# Antibody Fv variants against gacY

The target was Rho GTPase-activating protein gacY from Dictyostelium discoideum.

Target sequence: APLEDVINRPDNPGEIPVLFEKGIAYLSRRGLQVEGLFRLSGANSQIKSLRQGFDQGEDVDLEDVEDVHTVAGLLKLYLRELPSPLFPFDLYSSFIEISKGEQTKPQKVESLKLLLSLLPPANKALSKHLFKFLGKVIENSSVNKMNSVNLSIVFAPNLLKDKEGNVMDAVADAQFVNQVVQLILDNINILF

Starting Fv, with heavy (HC) and light (LC) chains each numbered sequentially: VH: QVQLVQSGAEVKKPGSSVKVSCKASGYIFSYYAMNWVRQAPGQGLEWIGYIYPGKGEANYNAKFQGRVTITVDKSTTTAYMELSSLRSEDTAVYFCARGPYYDTWSGPFDYWGQGTTVTVSS VL: DIQMTQSPSSLSASVGDRVTITCKASQDVLDYVAWYQQKPGKAPKFLIYAASSRQSGVPDRFSGSGSGTDFTLTISSLQPEDFATYFCQQYDRYPYTFGQGTKLEIK

Computed backbone of the complex, before any changes:
């Protein structure tokens, strides 16, 4: 379901999907010190089962999940399966041009600030919650081993996609997609 | 065209080590997990572990933990698997195998190397 | 660890036959099962993923089905090039594990 539809459901009281609210809460409490958070994989079947429970409006209780990587995988799967990515198709070129451009990093950050302000309200809210949480993951990188480089590789393909891309185009752009997400991760306090 | 080309057959004595190489071409090496799988004579397939070349971090089947090291050289797009303290039961064909484009998991395996026969005998 | 148990361990069949190979997982793996074909002296060849999805270039006579713990690979009309050993694999969780194989021989 589109993100805007999810946040407007009666069973979704907050400004972001309840799946994300519960997942971030779980990982804030149990995941920040776990090595390989968001890189290592939980059981695919458990991740899908949890996703289906949230999709059906069930009151899913993540506290029963023992494997931290299952909850991390749930958040990534949700982002990957959005009908329109968190960073929408029509802004893809704009994000890529920032990473390709010859501007200084401070100039690129100012461009990102403007670009993020153009996100639809639901996308903006989710982005803020997600990236503020990822900032906490980075703050704990000495233990969890997940810095901005590692997180950009893992999250970039889940955050923005070329609507008309094919295998060769995706390969050509992949480094720029990773670079722009890394730039966001390096500047969370400024951008959110 | 994706290709995985492995190093040649090895004959080793018990207690020694072997290092098998797997040269990848035809795709962006750093974006796909590289797995190692072995097959003892007349036996099934056994997953050893994987490495994610973009990060250089490996994960191993607990059965091999402590004896296996999986590494990459990104400049030559080559993965390596080294198995130490060899025993006769390590006699097998060792395969490298490419995992999915995303790094959320390492299988299933869409392209395989030709295999490297390692024989451990006294 | 999830054990994958294949049956039969071998079977003989004629060109044109319909054959079915089964694979049972020791725990629920939903549809995270792949099938591979291996000819003697060769590396495995990827056939099926997600229990039923055919990889590009794999002939239509190969089909997979199942969910949970019980999976099948079916070859609807056996061809001479299909005589090989077939392996199932779960990729639901680490360590990834394979069935012990089913050898398909010509009658």
């Amino acid at each position: 379901a589109p993100l805007e539809d999810v946040i407007n459901r009666p069973d979704n009281p907050g400004e972001i999907p309840v799946l994300f609210e519960k997942g971030i809460a779980y990982l804030s409490r149990r995941g920040l010190q776990v090595e390989g958070l968001f890189r290592l994989s939980g059981a695919n079947s458990q991740i899908k089962s949890l996703r289906q429970g949230f999709d059906q409006g069930e009151d899913v209780d993540l506290e029963d999940v023992e494997d931290v990587h299952t909850v991390a995988g749930l958040l990534k799967l949700y982002l990957r399966e959005l009908p329109s990515p968190l960073f929408p198709f029509d802004l893809y070129s704009s994000f890529i041009e920032i990473s390709k451009g010859e501007q200084t990093k401070p100039q690129k950050v100012e461009s990102l600030k403007l670009l993020l302000s153009l996100l639809p309200p639901a996308n903006k809210a989710l982005s803020k919650h997600l990236f503020k949480f990822l900032g906490k993951v980075i703050e704990n990188s000495s233990v969890n081993k997940m810095n901005s480089v590692n997180l950009s590789i893992v999250f970039a393909p889940n955050l923005l996609k070329d609507k008309e891309g094919n295998v060769m185009d995706a390969v050509a752009d992949a480094q720029f997609v990773n670079q722009v997400v890394q730039l966001i991760l390096d500047n969370i306090n400024i951008l959110f | 065209q994706v290709q995985l080309v492995q190093s040649g057959a090895e004959v080793k004595k018990p207690g020694s080590s072997v290092k098998v190489s797997c040269k990848a071409s035809g795709y962006i090496f750093s974006y796909y997990a590289m797995n190692w799988v072995r097959q003892a004579p007349g036996q099934g397939l056994e997953w050893i572990g994987y490495i994610y070349p973009g990060k250089g971090e490996a994960n191993y089947n607990a059965k091999f933990q402590g004896r296996v090291t999986i590494t990459v050289d990104k400049s030559t797009t080559t993965a390596y698997m080294e198995l130490s303290s060899l025993r006769s039961e390590d006699t097998a064909v060792y395969f490298c195998a490419r995992g999915p484009y995303y790094d959320t998991w390492s299988g299933p395996f869409d392209y395989w190397g030709q295999g490297t026969t390692v024989t451990v005998s006294s | 660890d999830i054990q994958m148990t294949q049956s039969p361990s071998s079977l003989s069949a004629s060109v044109g036959d319909r054959v079915t190979i089964t694979c049972k997982a020791s725990q629920d793996v939903l549809d995270y099962v792949a099938w591979y074909q291996q000819k003697p002296g060769k590396a495995p060849k990827f056939l099926i993923y997600a229990a039923s999805s055919r990889q590009s270039g794999v002939p239509d006579r190969f089909s997979g089905s199942g969910s949970g713990t019980d999976f099948t690979l079916t070859i609807s009309s056996l061809q001479p090039e299909d005589f090989a050993t077939y392996f199932c694999q779960q990729y639901d969780r680490y360590p990834y594990t394979f069935g012990q194989g089913t050898k398909l021989e010509i009658k």

All structures, and every judgment of how a swap affected binding, were computed rather than measured.

1. LC V29K was predicted to diminish binding sharply relative to the starting Fv, which remained the reference. LC Val29, in CDR-L1, had no steady contact with the target, yet with lysine there the Fv could not be placed reliably. This position usually faces inward in antibodies, so a long, charged side chain may have disturbed the loop that held LC Leu30 and Tyr32 against target Ser45 and Lys48.

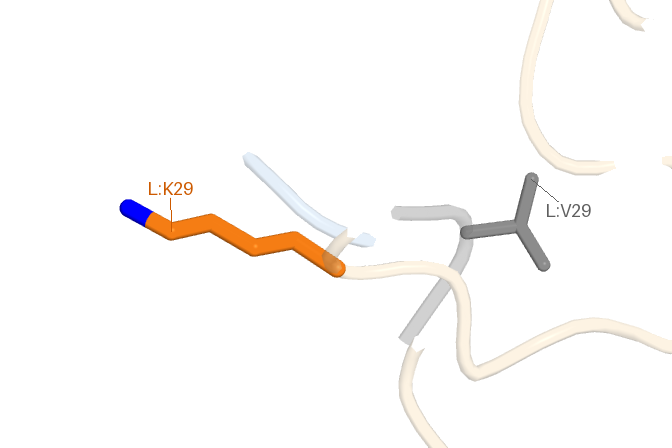
LC V29K, with the old binder laid onto the new pose, the old side chain in gray and the new in orange; target residues, blue in these close-ups, are too distant to appear here. Each close-up shows one of several predicted models, with close polar atoms joined by dashes; a bond that most other predictions lack is treated as absent in the text.

2. LC V29I scored slightly above the reference. Where valine had made no lasting contact, isoleucine just grazed target Ser45. The extra carbon kept the position hydrophobic and branched, and may have filled out the loop a little better. This design became the reference.

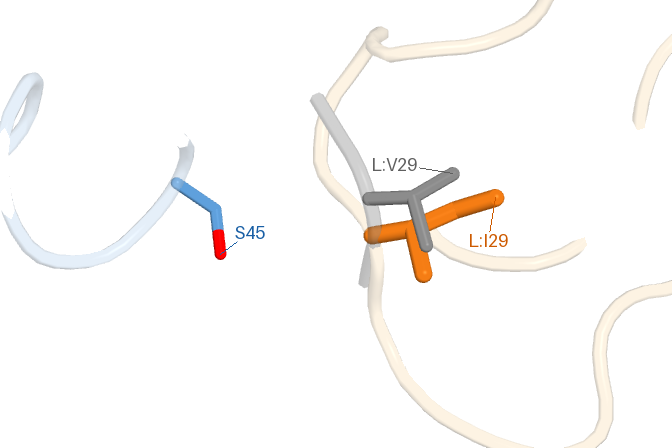
LC V29I beside target Ser45.

3. With LC D92N, computed binding went down steeply. In CDR-L3, LC Asp92 had hydrogen-bonded to the backbone of target Asn44 and Ser45, and had also bonded to and packed against the Ser45 side chain. Asparagine offered nearly the same shape without the charge, but its complex was too uncertain to show which contacts survived, leaving the drop unexplained. Aspartate was kept.

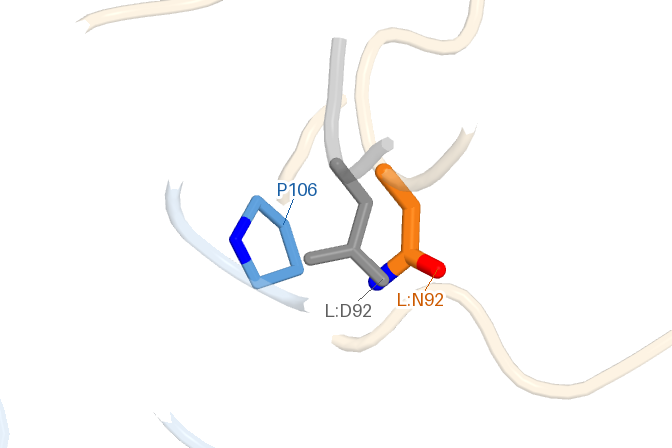
LC D92N with target Pro106, the old binder overlaid on the new pose.

4. HC G54M left computed binding about where it was. HC Gly54, in CDR-H2, had only brushed target Ile153, whereas methionine packed against it and the Fv shifted. HC Lys55 traded its packing on target Arg39 for Ile153, while HC Thr104 and the backbone of HC Asp103 gained hydrogen bonds to target Arg80. The added contacts brought no clear net benefit, and the swap was not carried forward.

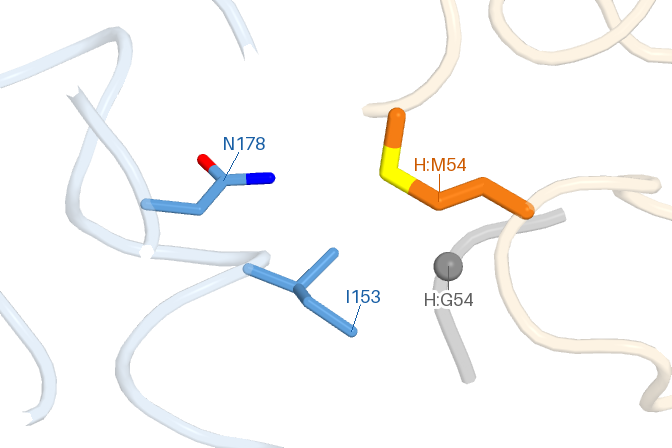
HC G54M near target Ile153 and Asn178.

5. HC G54F was computed to be unfavorable, and the reference stood. Glycine's marginal contact with target Ile153 gave way to a model with no dependable binding arrangement. Since flexible methionine had been tolerated, the rigid, broad ring was a likelier difficulty than the loss of glycine itself.

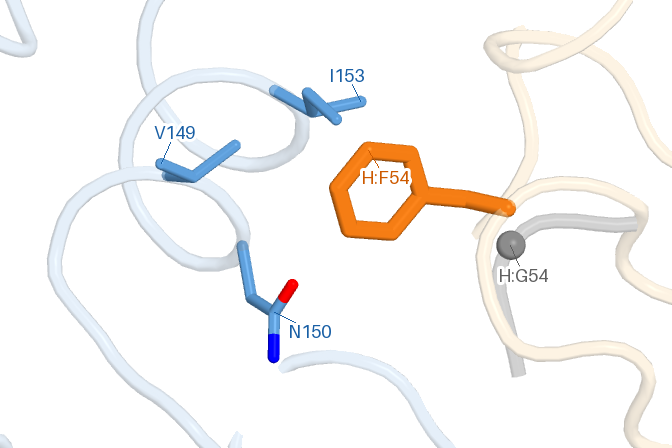
HC G54F with target Val149, Asn150 and Ile153, the old binder overlaid on the new pose.

6. LC Y32W was predicted to destabilize the complex. LC Tyr32 of CDR-L1 had lain against target Asn44, Ser45 and Lys48 and hydrogen-bonded to the Asn44 backbone. The tryptophan design yielded no trustworthy placement. Its larger ring, lacking a hydroxyl, may have fitted this polar stretch of helix poorly, and tyrosine stayed.

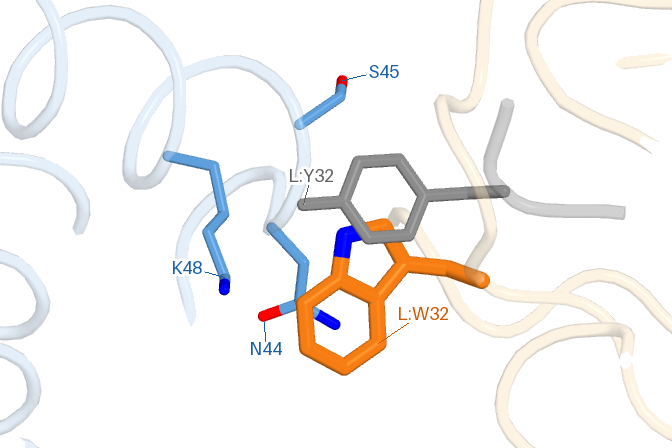
LC Y32W alongside target Asn44, Ser45 and Lys48.

7. HC D103H scored far below the reference and was dropped. HC Asp103, in CDR-H3, had formed a salt bridge with target Arg80. Histidine, bulkier and mostly neutral, probably suited the neighborhood of that arginine less well, although the new model was too unsettled to separate the effects of size and charge.

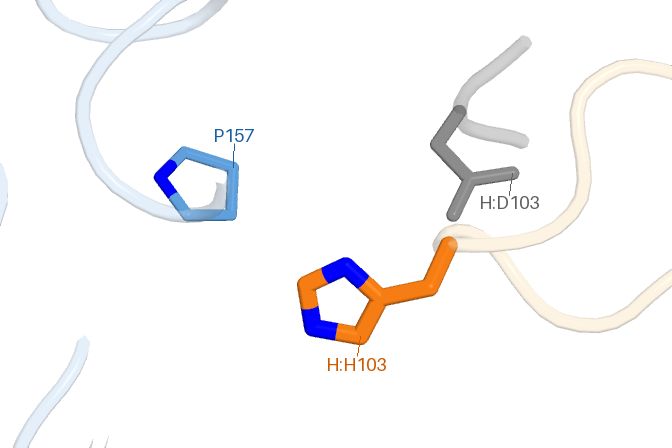
HC D103H with target Pro157, the old binder overlaid on the new pose.

8. HC G54I was predicted to boost binding. Isoleucine turned glycine's glancing contact with target Ile153 into hydrophobic packing. As the Fv shifted, HC Tyr31 reached target Val171, HC Lys55 met target Val154, and HC Tyr102 hydrogen-bonded to target Asn178. Methionine had also packed on Ile153, so the advantage plausibly lay in how a compact, branched side chain seated the loop. This design, retaining LC V29I, became the reference.

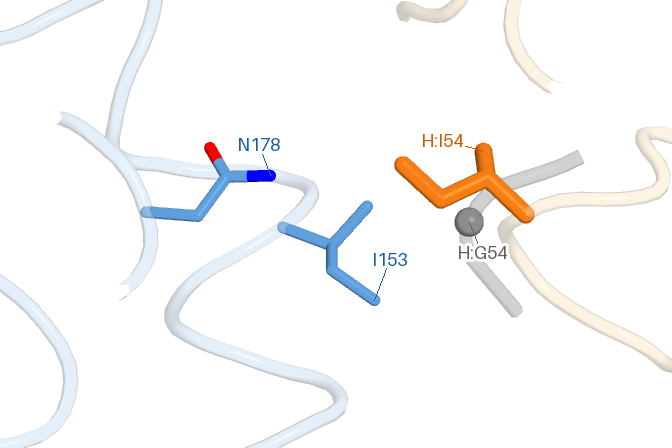
HC G54I near target Ile153 and Asn178.

9. Computed binding went down with HC Y102L. From CDR-H3, the tyrosine had spanned target Ile153 and Pro157 and hydrogen-bonded to target Asn178; leucine kept only the Ile153 contact. HC Tyr31 gained hydrogen bonds to target Asn178 and the Gln175 backbone but left Val171, and HC Lys55 lost its packing on target Arg39 and Val154. The site appeared to need the reach of a ring with a polar tip, and tyrosine was retained.

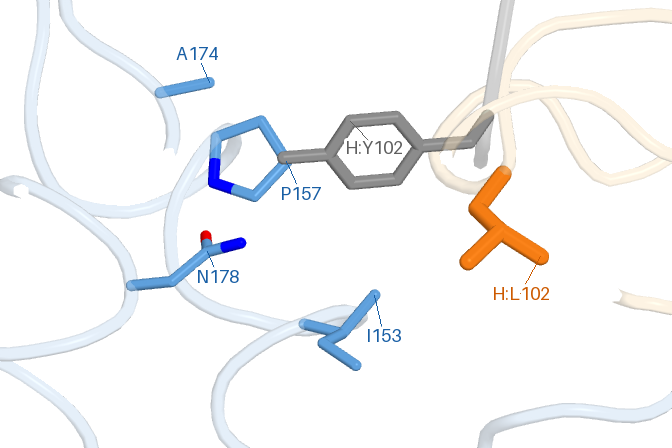
HC Y102L among target Ile153, Pro157, Ala174 and Asn178.

10. LC Y91L scored below the reference and was set aside. This CDR-L3 position hydrogen-bonded to target Asn44 through its backbone both before and after the swap. The differences lay elsewhere: HC Trp105 gained packing on target Gly73 and Asn158, HC Tyr32 replaced HC Tyr31 against target Val171, and HC Lys55 came away from target Arg39 and Val154. The tyrosine ring may therefore have helped position neighboring loops.

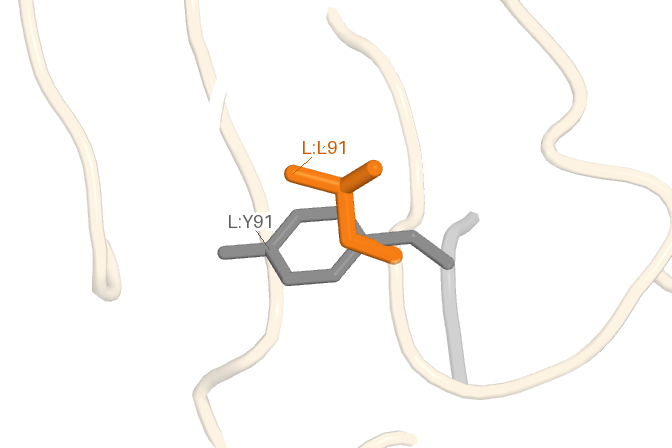
LC Y91L, with no target residue near enough to draw.

11. HC K55F was predicted to stabilize the complex greatly. In CDR-H2, lysine had rested against target Arg39 and Val154; phenylalanine kept both and added target Asn150 and Ile153. The likely benefit was twofold: a positive charge was removed from beside an arginine, and a ring covered a largely hydrophobic helix face. New hydrogen bonds joined the HC Trp105 backbone to target Ser41 and LC Tyr32 to target Lys48. The gain came despite the loss of two salt bridges, from HC Glu57 to target Arg39 and from HC Asp103 to target Arg80. The swap joined LC V29I and HC G54I in the new reference.

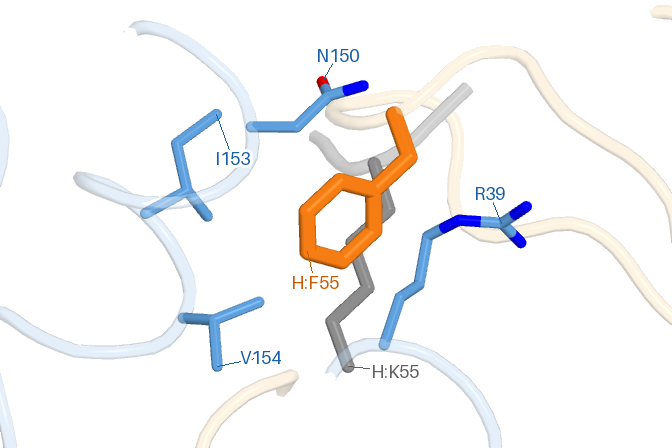
HC K55F among target Arg39, Asn150, Ile153 and Val154.

12. LC Y91S was predicted to diminish binding. Serine preserved the backbone hydrogen bond to target Asn44, but neighboring LC Asp92 lost one of its own to that residue. HC Asp103 regained its salt bridge with target Arg80, which did not make up the difference. A small polar side chain perhaps gave CDR-L3 less support than the ring had, and the reference was unchanged.

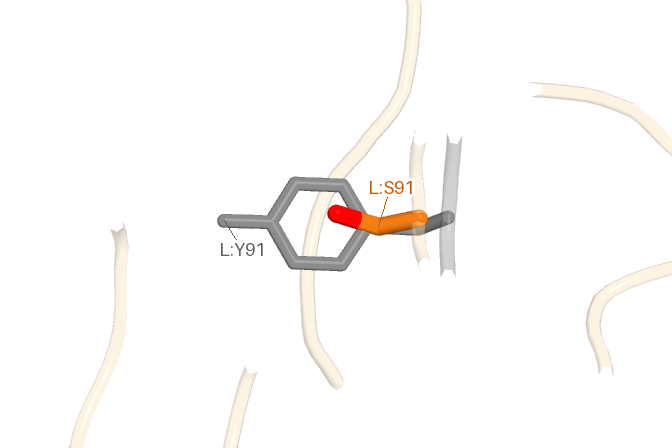
LC Y91S, with no target residue in drawing range.

13. LC Y91R was computed to be unfavorable and was not kept. The backbone bond to target Asn44 again survived, and the HC Asp103 salt bridge returned. However, HC Trp105 and Ser106 lost their hydrogen bonds to target Ser41 and Asn44, respectively, and HC Tyr31 left target Val171. Aliphatic, small polar and charged replacements had all fallen short, suggesting a structural role for LC Tyr91.

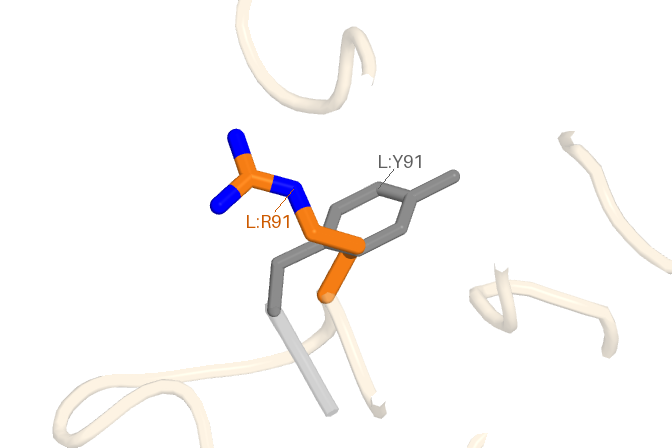
LC Y91R, with no target residue close enough to show.

14. LC D92N, made this time on the reference carrying HC G54I/K55F, left predicted binding essentially unchanged. Asparagine reproduced all of aspartate's contacts with target Asn44 and Ser45. The LC Asp28 backbone gained a hydrogen bond to target Ser45, while LC Arg93 lost its bond to that serine and LC Tyr32 lost its bond to target Lys48. The negative charge thus seemed dispensable here, and the contrast with design 3 may have reflected firmer anchoring by CDR-H2. The reference kept aspartate.

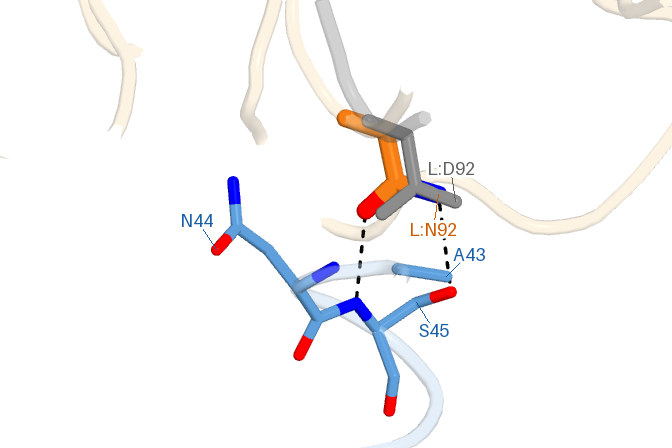
LC D92N beside target Ala43, Asn44 and Ser45.

Design 11 was the best overall. It combined HC G54I/K55F with LC V29I, and its predicted binding was far above that of the starting Fv.

Final sequence: VH: QVQLVQSGAEVKKPGSSVKVSCKASGYIFSYYAMNWVRQAPGQGLEWIGYIYPIFGEANYNAKFQGRVTITVDKSTTTAYMELSSLRSEDTAVYFCARGPYYDTWSGPFDYWGQGTTVTVSS VL: DIQMTQSPSSLSASVGDRVTITCKASQDILDYVAWYQQKPGKAPKFLIYAASSRQSGVPDRFSGSGSGTDFTLTISSLQPEDFATYFCQQYDRYPYTFGQGTKLEIK

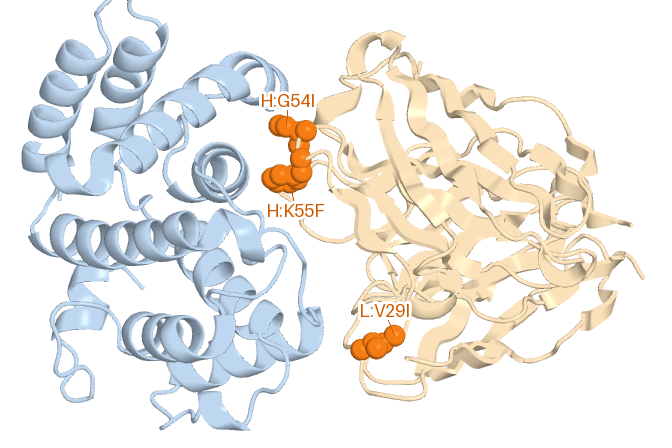
The whole final complex, with gacY in pale blue, the Fv in pale orange and the side chains of HC G54I/K55F and LC V29I as orange spheres.

The predictions favored hydrophobic cover for the target helix around Ile153 and Val154, supplied by a branched isoleucine at HC 54 and an uncharged aromatic ring at HC 55. In CDR-H3, they preferred tyrosine at HC 102, reaching target Ile153 and Asn178, and aspartate over histidine at HC 103, even though its salt bridge was absent from the best design. HC Trp105 lay against target Lys76, Leu77 and Arg80, and HC Ile28, Tyr31 and Tyr101 gathered around target Val171, but none of those positions was varied.

At the polar patch of target Asn44, Ser45 and Lys48, the predictions favored tyrosine at LC 32 and a short hydrogen-bonding side chain at LC 92, where aspartate was safer than asparagine. Tyrosine at LC 91 and a branched hydrophobic residue at LC 29 appeared to support those loops. The computed results argued against lysine at HC 55 or LC 29, phenylalanine at HC 54, tryptophan at LC 32, and giving up the ring at either HC 102 or LC 91.